An isoleucine, exposed on a helix between charged neighbours, stood out at this site on a winged helix-turn-helix domain-containing protein from Pseudomonadota. The binder was a nanobody (VHH), mutated in steps, each made on and compared with the baseline, the best design up to that point. All structures were models and all effects on binding were computed estimates, none of them checked by experiment.

Target sequence: MTKPGALFLTEAQIAARIGIEVDAFKIALPALTKTGFPQPDPLFAGRRYWPACQAFLDRRYGLTSSSPSAIPALDEEEPWKRTRSA

Starting nanobody: EVQLVESGGGVVQPGGSLRLSCAASGSTISTKFLYWYRQAAGIERELIATISSKRLTYYVDSVKGRFTISRDNSENTMYLQMNSLRAEDTGLYYCAAEEYNIDYEYPYWGQGTLVTVSS

Predicted complex (target, then binder):
């Protein structure tokens, strides 16, 4: 199991997060890499930065968000509860 | 550690066929992820086919339908059957092997075998 909070994952750990066997993930990697899947980083033991991998998958399946700006909001209609958040 | 030696390269006419072999020694390939790469003059080495320890396969579009990767674990050897060869298939063909269980390790590489497709 991948440790909670780990940021850089092995291919096996990524496959587990995705829910497929590592063989299936490794076979898919060349096609994913052609479309921009994050590459392994030698500075981090050849692991991949998982948040970037997740963002890639989100984009691939239509969960794209704009760069967040400051709160877009009008404070009356829909006060965002995240007044403390950057 | 594994040592890889490619063979089977040569000169063929367009439309011809070749079968490349990648013989391994030093350790078994049965648990390894295996690759074929090629390198044409002036171009970076490119992946062309992959086969997993469970024989799942991947091919780049330029060779799909023409090339077939396979493995024979009992002979510790991987193959690339190349059919309908084209001039753009000319290059140095390398096999490579990768362990599944090591976080930080580069693939093991062979020395390459030359394939020339010319009339």
């Amino acid at each position: 199991m991948t440790k909670p909070g780990a940021l850089f994952l092995t291919e096996a750990q990524i496959a587990a997060r995705i829910g497929i066997e590592v063989d299936a993930f490794k076979i898919a990697l060349p096609a994913l890499t052609k479309t921009g899947f994050p590459q392994p980083d030698p500075l981090f033991a050849g692991r991949r930065y998982w948040p970037a991998c997740q963002a890639f998958l989100d984009r691939r399946y239509g969960l794209t968000s704009s760069s967040p700006s400051a709160i877009p909001a009008l404070d009356e209609e829909e006060p965002w509860k995240r007044t403390r958040s950057a | 550690e594994v040592q890889l030696v490619e063979s089977g390269g040569g000169v063929v006419q367009p439309g011809g066929s070749l079968r490349l072999s990648c013989a391994a020694s030093g350790s078994t390939i049965s648990t390894k992820f295996l690759y074929w790469y090629r390198q044409a003059a002036g171009i970076e080495r490119e992946l062309i086919a992959t086969i997993s320890s469970k024989r799942l396969t991947y091919y780049v579009d330029s060779v799909k339908g023409r090339f077939t990767i396979s493995r024979d674990n009992s002979e510790n050897t991987m193959y690339l059957q190349m059919n309908s060869l084209r001039a753009e298939d000319t290059g140095l063909y390398y096999c490579a092997a990768e362990e599944y269980n090591i976080d930080y390790e580069y693939p093991y590489w062979g020395q390459g075998t030359l394939v020339t497709v010319s009339s």

Residues were numbered sequentially along each chain, without an antibody numbering scheme, and every mutation was in the nanobody.

Step 1 made two mutations in CDR1, T to N at position 31 and K to M at position 32. The starting design had no reliable placement on the target, so neither old residue had contacts to assign. The variant was a better predicted binder and became the baseline. Neither N31 nor M32 touched the target consistently, which left the gain unexplained by contacts. An indirect effect on loop shape or charge was possible.

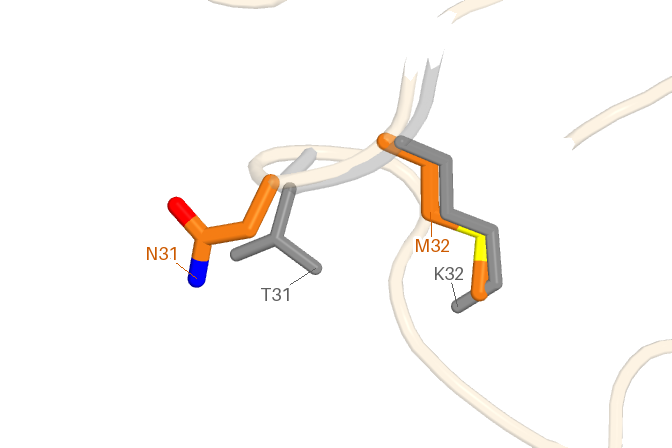
T to N at position 31 and K to M at position 32, with old side chains in gray and new ones in orange; target residues, blue in the close-ups, were too distant to draw here. In every panel, a dashed line is a polar contact in that particular model; the text goes by what most predictions agree on, which may be fewer bonds.

Step 2 paired Y to D at position 35 in CDR1 with Y to W at position 104 in CDR3. Y35 had grazed target K26, and Y104 had rested against target A45. The pair ranked worse and was dropped. No dependable complex emerged. Although aspartate could in principle attract K26, losing the ring at 35 or enlarging the one at 104 may have cost more.

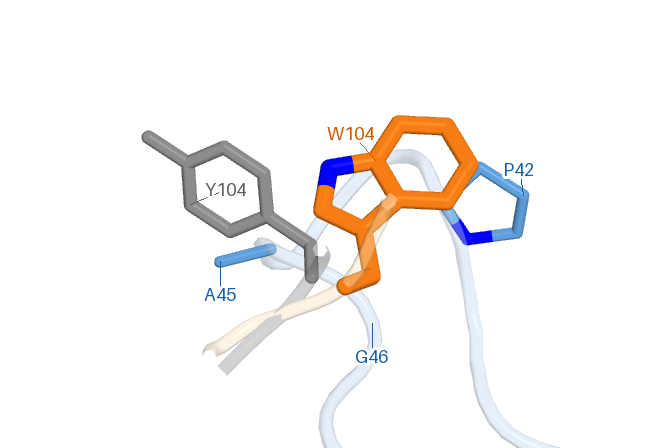
Y to W at position 104, beside target P42, A45 and G46.

In step 3 the mutations were F to V at position 33 in CDR1 and I to Y at position 102 in CDR3. F33 had lain against target K26 and I27, while I102 had no lasting contact. This was a far poorer predicted binder, and the baseline stood. Its position on the target was uncertain. A short, branched valine probably could not cover the helix as the ring had, though the two mutations were not separated.

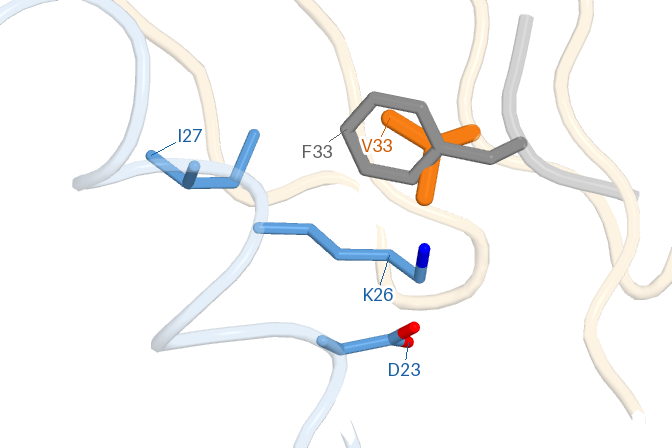
F to V at position 33, with target D23, K26 and I27.

Step 4 combined S to L at position 53 in CDR2 with Y to H at position 104. S53 had donated a hydrogen bond to target D23, and Y104 had leaned on target A45. The design ranked worse and was set aside. It could not be placed reliably. Leucine has no hydroxyl to offer an aspartate, and histidine presents less nonpolar surface than tyrosine, so either could have contributed.

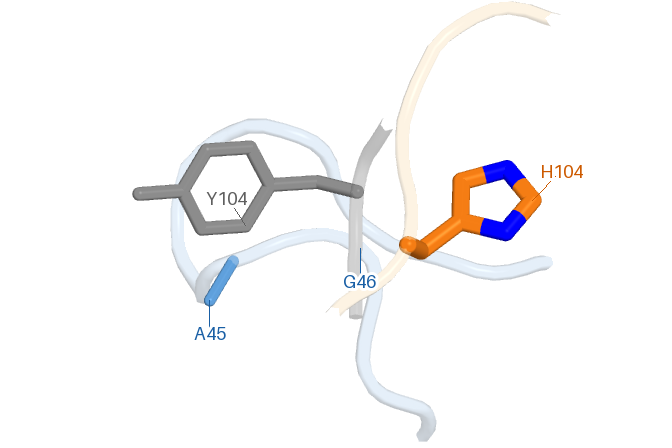
Y to H at position 104, near target A45 and G46.

Two CDR3 acids changed in step 5, E to D at position 98 and D to N at position 103. E98 had formed a salt bridge with target K26, and D103 another with target R47. The result, a poorer predicted binder, was not kept. Its contacts could not be read, but a shorter acid may have struggled to reach K26, and a neutral amide could not keep the charge pairing with R47.

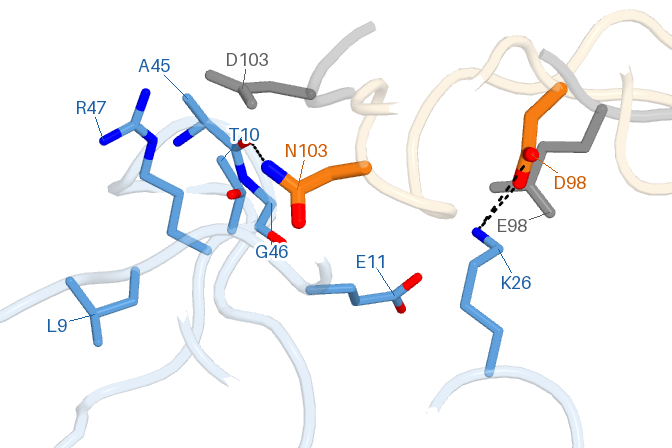
E to D at position 98 and D to N at position 103, with target residues including E11, K26 and R47.

Step 6 was a single mutation, F to H at position 33, where the phenyl ring had covered target K26 and I27. It ranked better and was carried forward. H33 kept both partners, and binder D103 now nestled against target R47. Binder S53 and Y100 lost their hydrogen bonds to target D23, and binder Y58 left target I27. A flat but more polar ring may have suited a spot shared by a lysine and an isoleucine, although these mixed contact changes did not clearly account for the gain.

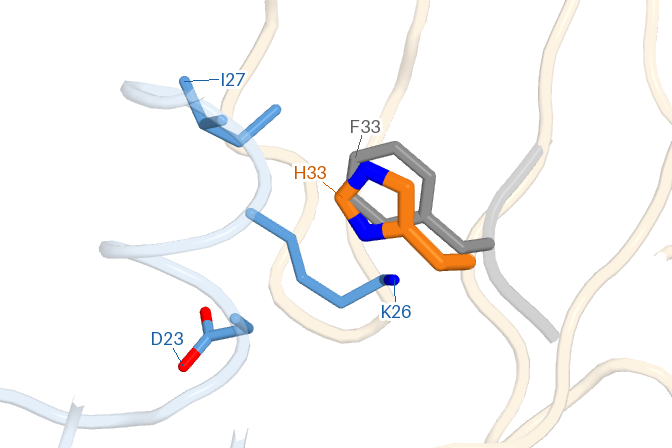
F to H at position 33, facing target D23, K26 and I27.

Step 7 tried I to T at position 102, whose isoleucine now just brushed target T10. The ranking was essentially unchanged, and the baseline kept I102. Threonine touched T10 just as lightly, while binder S52 lost its hydrogen bond to target D23 and binder D103 its close packing with target R47. Neither of these branched side chains seemed to contribute much at 102.

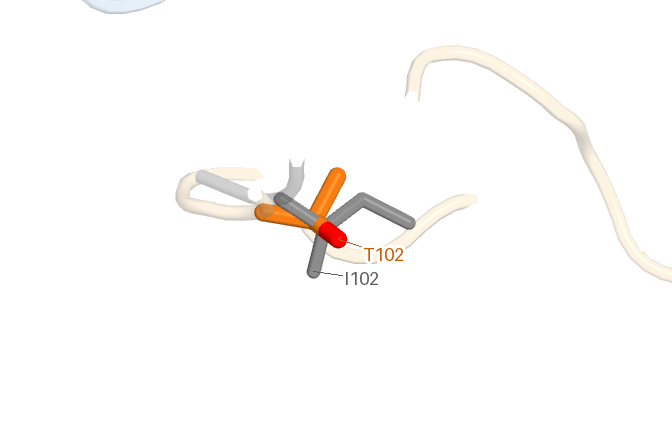
I to T at position 102, with no target residue near enough to be drawn.

Step 8 introduced T to L at position 57 in CDR2, where threonine had made only glancing contact with target I27. The variant ranked far worse and was discarded. It had no trustworthy binding mode, and so slight an original contact did not explain so large a loss.

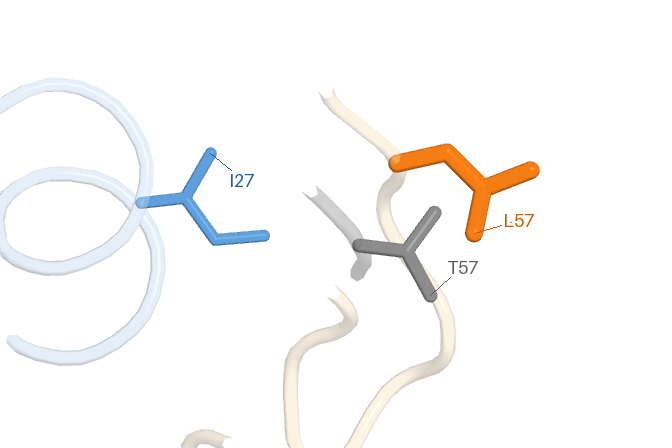
T to L at position 57, next to target I27.

Step 9 brought together H to R at position 33, Y to Q at position 35 and N to Y at position 101. H33 had sat on target K26 and I27, Y35 had skimmed K26, and N101 had pressed against target A12. A far poorer predicted binder resulted, leaving the baseline in place. No clear interface was modelled. Arginine beside K26 could have caused charge repulsion and tyrosine could have crowded A12, but no one mutation could be blamed.

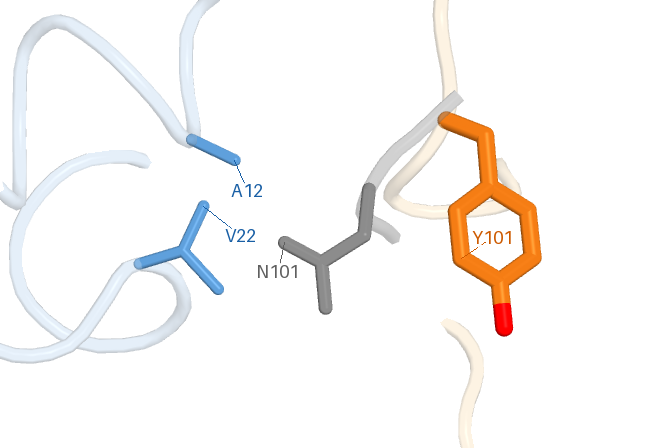
N to Y at position 101, with target A12 and V22.

In step 10 the only mutation was Y to N at position 58, a CDR2 tyrosine that had lain against target P30. The design ranked far worse and was not retained. It no longer settled convincingly on the target. Aromatic rings pack well against proline, and a small polar amide probably could not replace that surface.

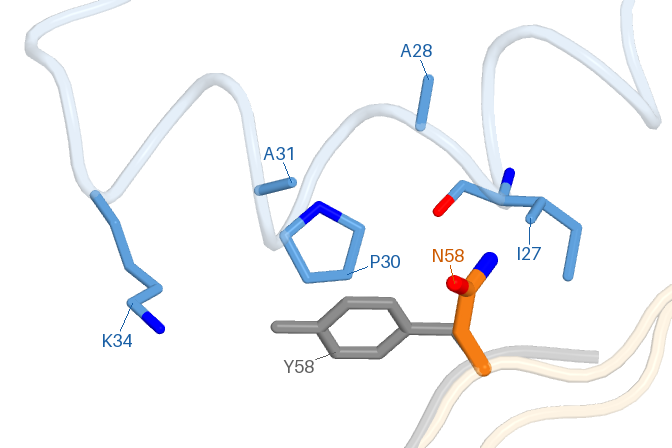
Y to N at position 58, with target residues including I27, P30, A31 and K34.

Step 11 comprised H to I at position 33, Y to F at position 58 and Y to D at position 106. H33 had contacted target K26 and I27 and Y58 had contacted target P30, whereas Y106 in CDR3 had no regular partner. This too was a far poorer predicted binder, and it was dropped. With no credible complex to inspect, the cause stayed open among a lost ring at 33, a lost hydroxyl at 58 and a new charge in CDR3.

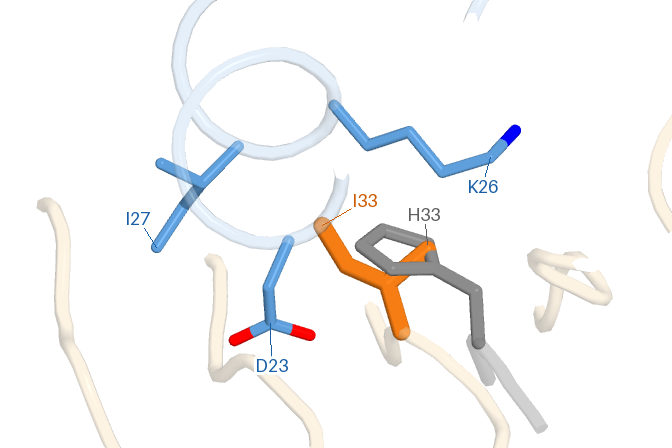
H to I at position 33, alongside target D23, K26 and I27.

Step 12 made S to R at position 52 in CDR2 and Y to M at position 100 in CDR3. S52 had tucked against target D23 and I27, hydrogen bonding to D23, and Y100 had spanned target V22, D23 and K26. The variant ranked far worse, so the baseline held. Its placement was unresolved. Arginine may have been too large for the serine's space despite the nearby acid, and methionine may have covered the helix less well than a broad ring.

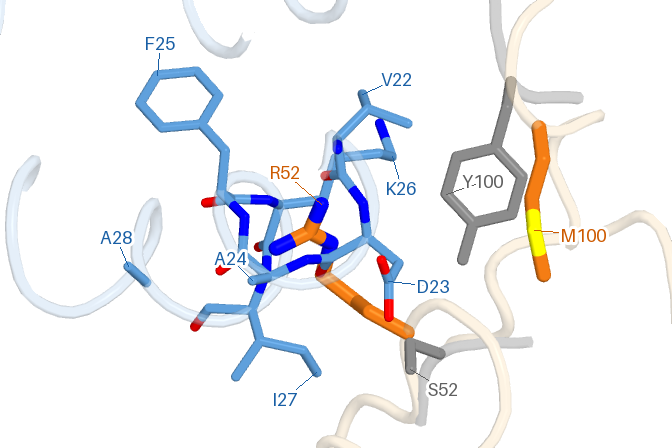
S to R at position 52 and Y to M at position 100, along the target stretch from V22 to A28.

Step 13 joined H to L at position 33 with Y to F at position 58, altering the residues that met target K26 and I27 and target P30, respectively. The design was a far poorer predicted binder and went no further. It gave no reliable contacts. As in step 11, an aliphatic residue at 33 arrived together with F58, so the missing ring and the missing hydroxyl could not be told apart as causes.

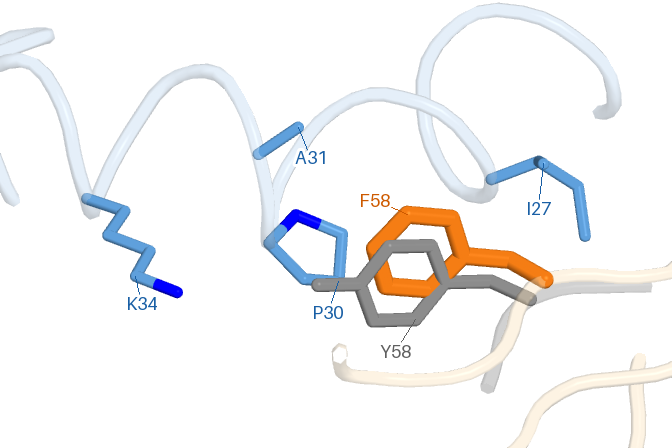
Y to F at position 58, near target I27, P30, A31 and K34.

Step 14 tested H to W at position 33 with N to I at position 101. The histidine had rested on target K26 and I27, and the asparagine on target A12. Together they ranked far worse and were rejected. The complex was again ill defined. Tryptophan's double ring may have been too bulky for this spot, or the branched isoleucine may have disturbed CDR3.

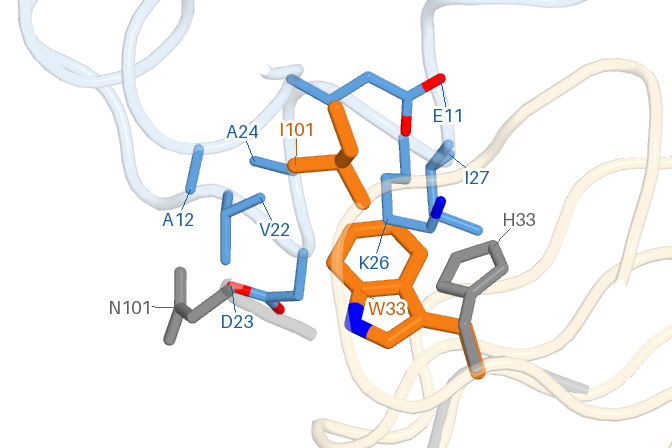
H to W at position 33 and N to I at position 101, with target residues including A12, V22, K26 and I27.

Step 15 carried T to W at position 57, I to T at position 102 and D to E at position 103. T57 had grazed target I27 and I102 had grazed target T10, while D103 had lain against target R47 in a salt bridge. The variant was a better predicted binder, and all three mutations entered the baseline. W57 and T102 still made only faint contact. E103 kept the salt bridge and added a backbone hydrogen bond with R47, and binder E105 gained a hydrogen bond to the backbone of target E11. The longer acid plausibly let CDR3 sit more comfortably. T102 alone had changed little, but the roles of E103 and W57 were not separated, and the contacts did not show why tryptophan was tolerated at 57 when leucine was not.

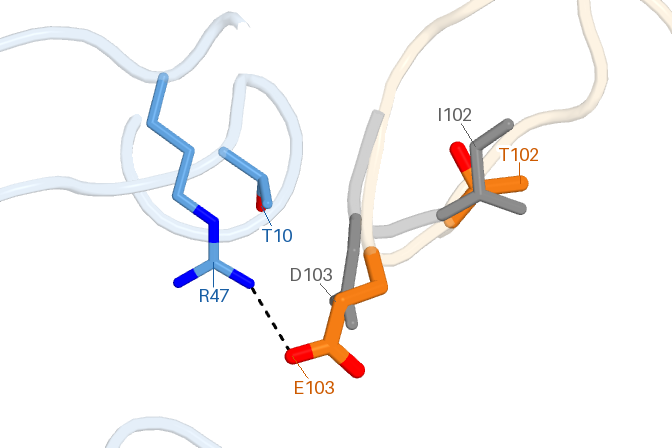
D to E at position 103 and I to T at position 102, with target T10 and R47.

Step 16 made E to S at position 98 and N to E at position 101. E98 had bridged to target K26 while lying close to the like charge of target E11, and N101 had lightly touched target A12 and V22. The design ranked far worse, and the baseline was unchanged. No convincing placement was found. Losing the salt bridge may have outweighed any relief from repulsion, and the new glutamate may have been unwelcome near the target's own acids.

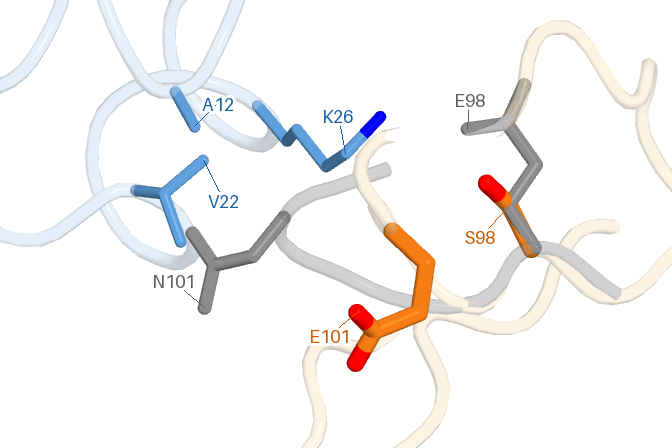
E to S at position 98 and N to E at position 101, with target A12, V22 and K26.

Step 17 changed CDR3 by T to Y at position 102 and P to L at position 107. T102 had only skimmed target T10, and P107 had no consistent contact. The pair ranked better and became the baseline. The nanobody shifted on the target, and Y102 lay against target M1, T2, A12 and Q13, with a hydrogen bond to T2 and backbone hydrogen bonds with T10 and Q13. Target D23 gained contact with binder L56 and lost it with binder S52 and Y100. L107 found no steady partner, so the tyrosine's reach was the likelier cause, though removing proline may have helped reshape the loop. Y102 had also appeared in step 3, suggesting that the loss there came from V33 or from the different background.

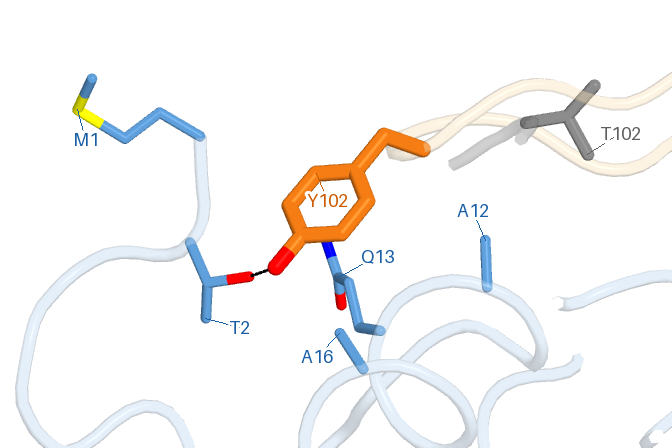
T to Y at position 102, with target M1, T2, A12, Q13 and A16.

Step 18 coupled L to Y at position 56 in CDR2 with N to S at position 101. L56 had fitted against target D23, A24 and I27, and N101 had brushed target A12. This poorer predicted binder was not adopted. Y56 kept D23 and I27 but lost A24, and S101 only grazed target T10 and A12. Binder S52 regained packing with target D23, and binder Y100 a hydrogen bond to it. However, binder K54 no longer packed against D23, binder Y58 left target A31, and binder D61 lost its salt bridge with target K34. The larger ring may have nudged CDR2 and the adjoining framework out of position along the helix.

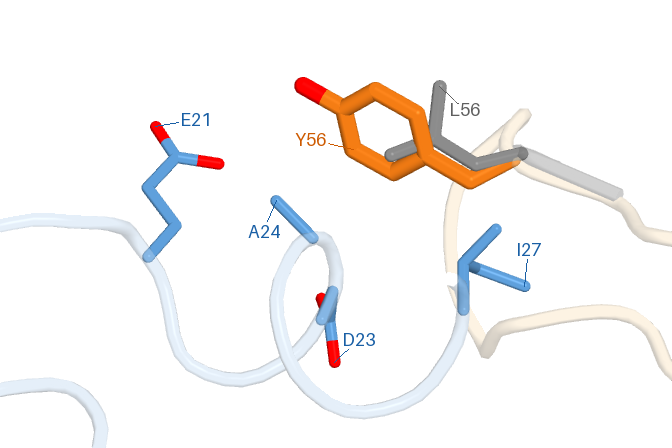
L to Y at position 56, with target E21, D23, A24 and I27.

Step 19 made L to V at position 56 alone, replacing the same leucine that had met target D23, A24 and I27. It ranked far worse, and leucine stayed. The variant could not be positioned with confidence. Valine, shorter and branched nearer the backbone, probably failed to reach across this patch.

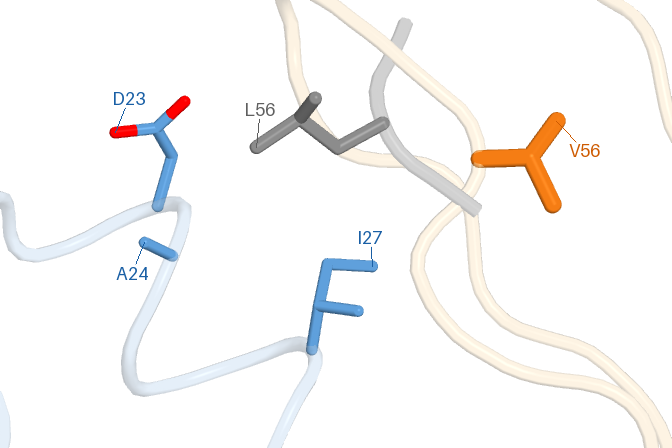
L to V at position 56, opposite target D23, A24 and I27.

The best design overall came from step 17. It carried N31, M32, H33, W57, Y102, E103 and L107, had a confidently modelled interface, and was a far better predicted binder than the start.

Final nanobody: EVQLVESGGGVVQPGGSLRLSCAASGSTISNMHLYWYRQAAGIERELIATISSKRLWYYVDSVKGRFTISRDNSENTMYLQMNSLRAEDTGLYYCAAEEYNYEYEYLYWGQGTLVTVSS

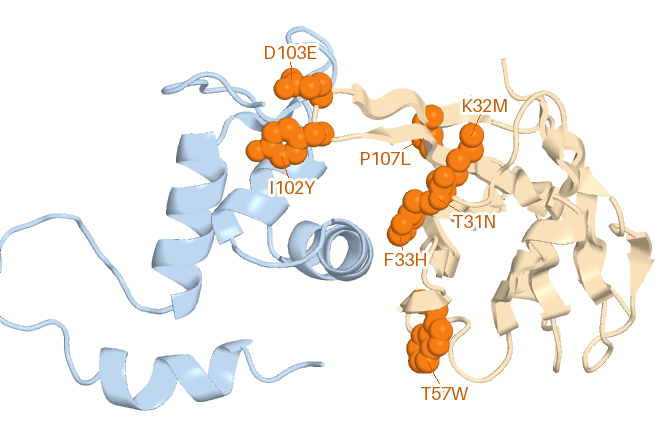
The whole final complex, with the target in pale blue, the nanobody in pale orange and the side chains that differed from the start as orange spheres.

The predictions favored a binder that covered the target helix from V22 to K34 with closely sized side chains. On the binder, that meant a modest ring at 33, preferably histidine, against target K26 and I27, leucine at 56 across target D23, A24 and I27, and tyrosine at 58 over target P30 and A31. The binder's small S52, aromatic Y100 and framework L47 completed this surface. Tyrosine at 102 extended it to the target's N terminus, A12 and Q13, with both packing and hydrogen bonds.

Around this core, the favored design matched charges: binder E98 with target K26, binder E103 with target R47, binder D61 with target K34, and binder K54 with target E21 and D23. The clearest things to avoid, each tested alone, were valine at 56, leucine at 57 and asparagine at 58. Aliphatic residues, arginine or tryptophan at 33, bulk at 52 or 56, and a shortened or missing acid at 98 were also disfavored, though only in combination with other mutations.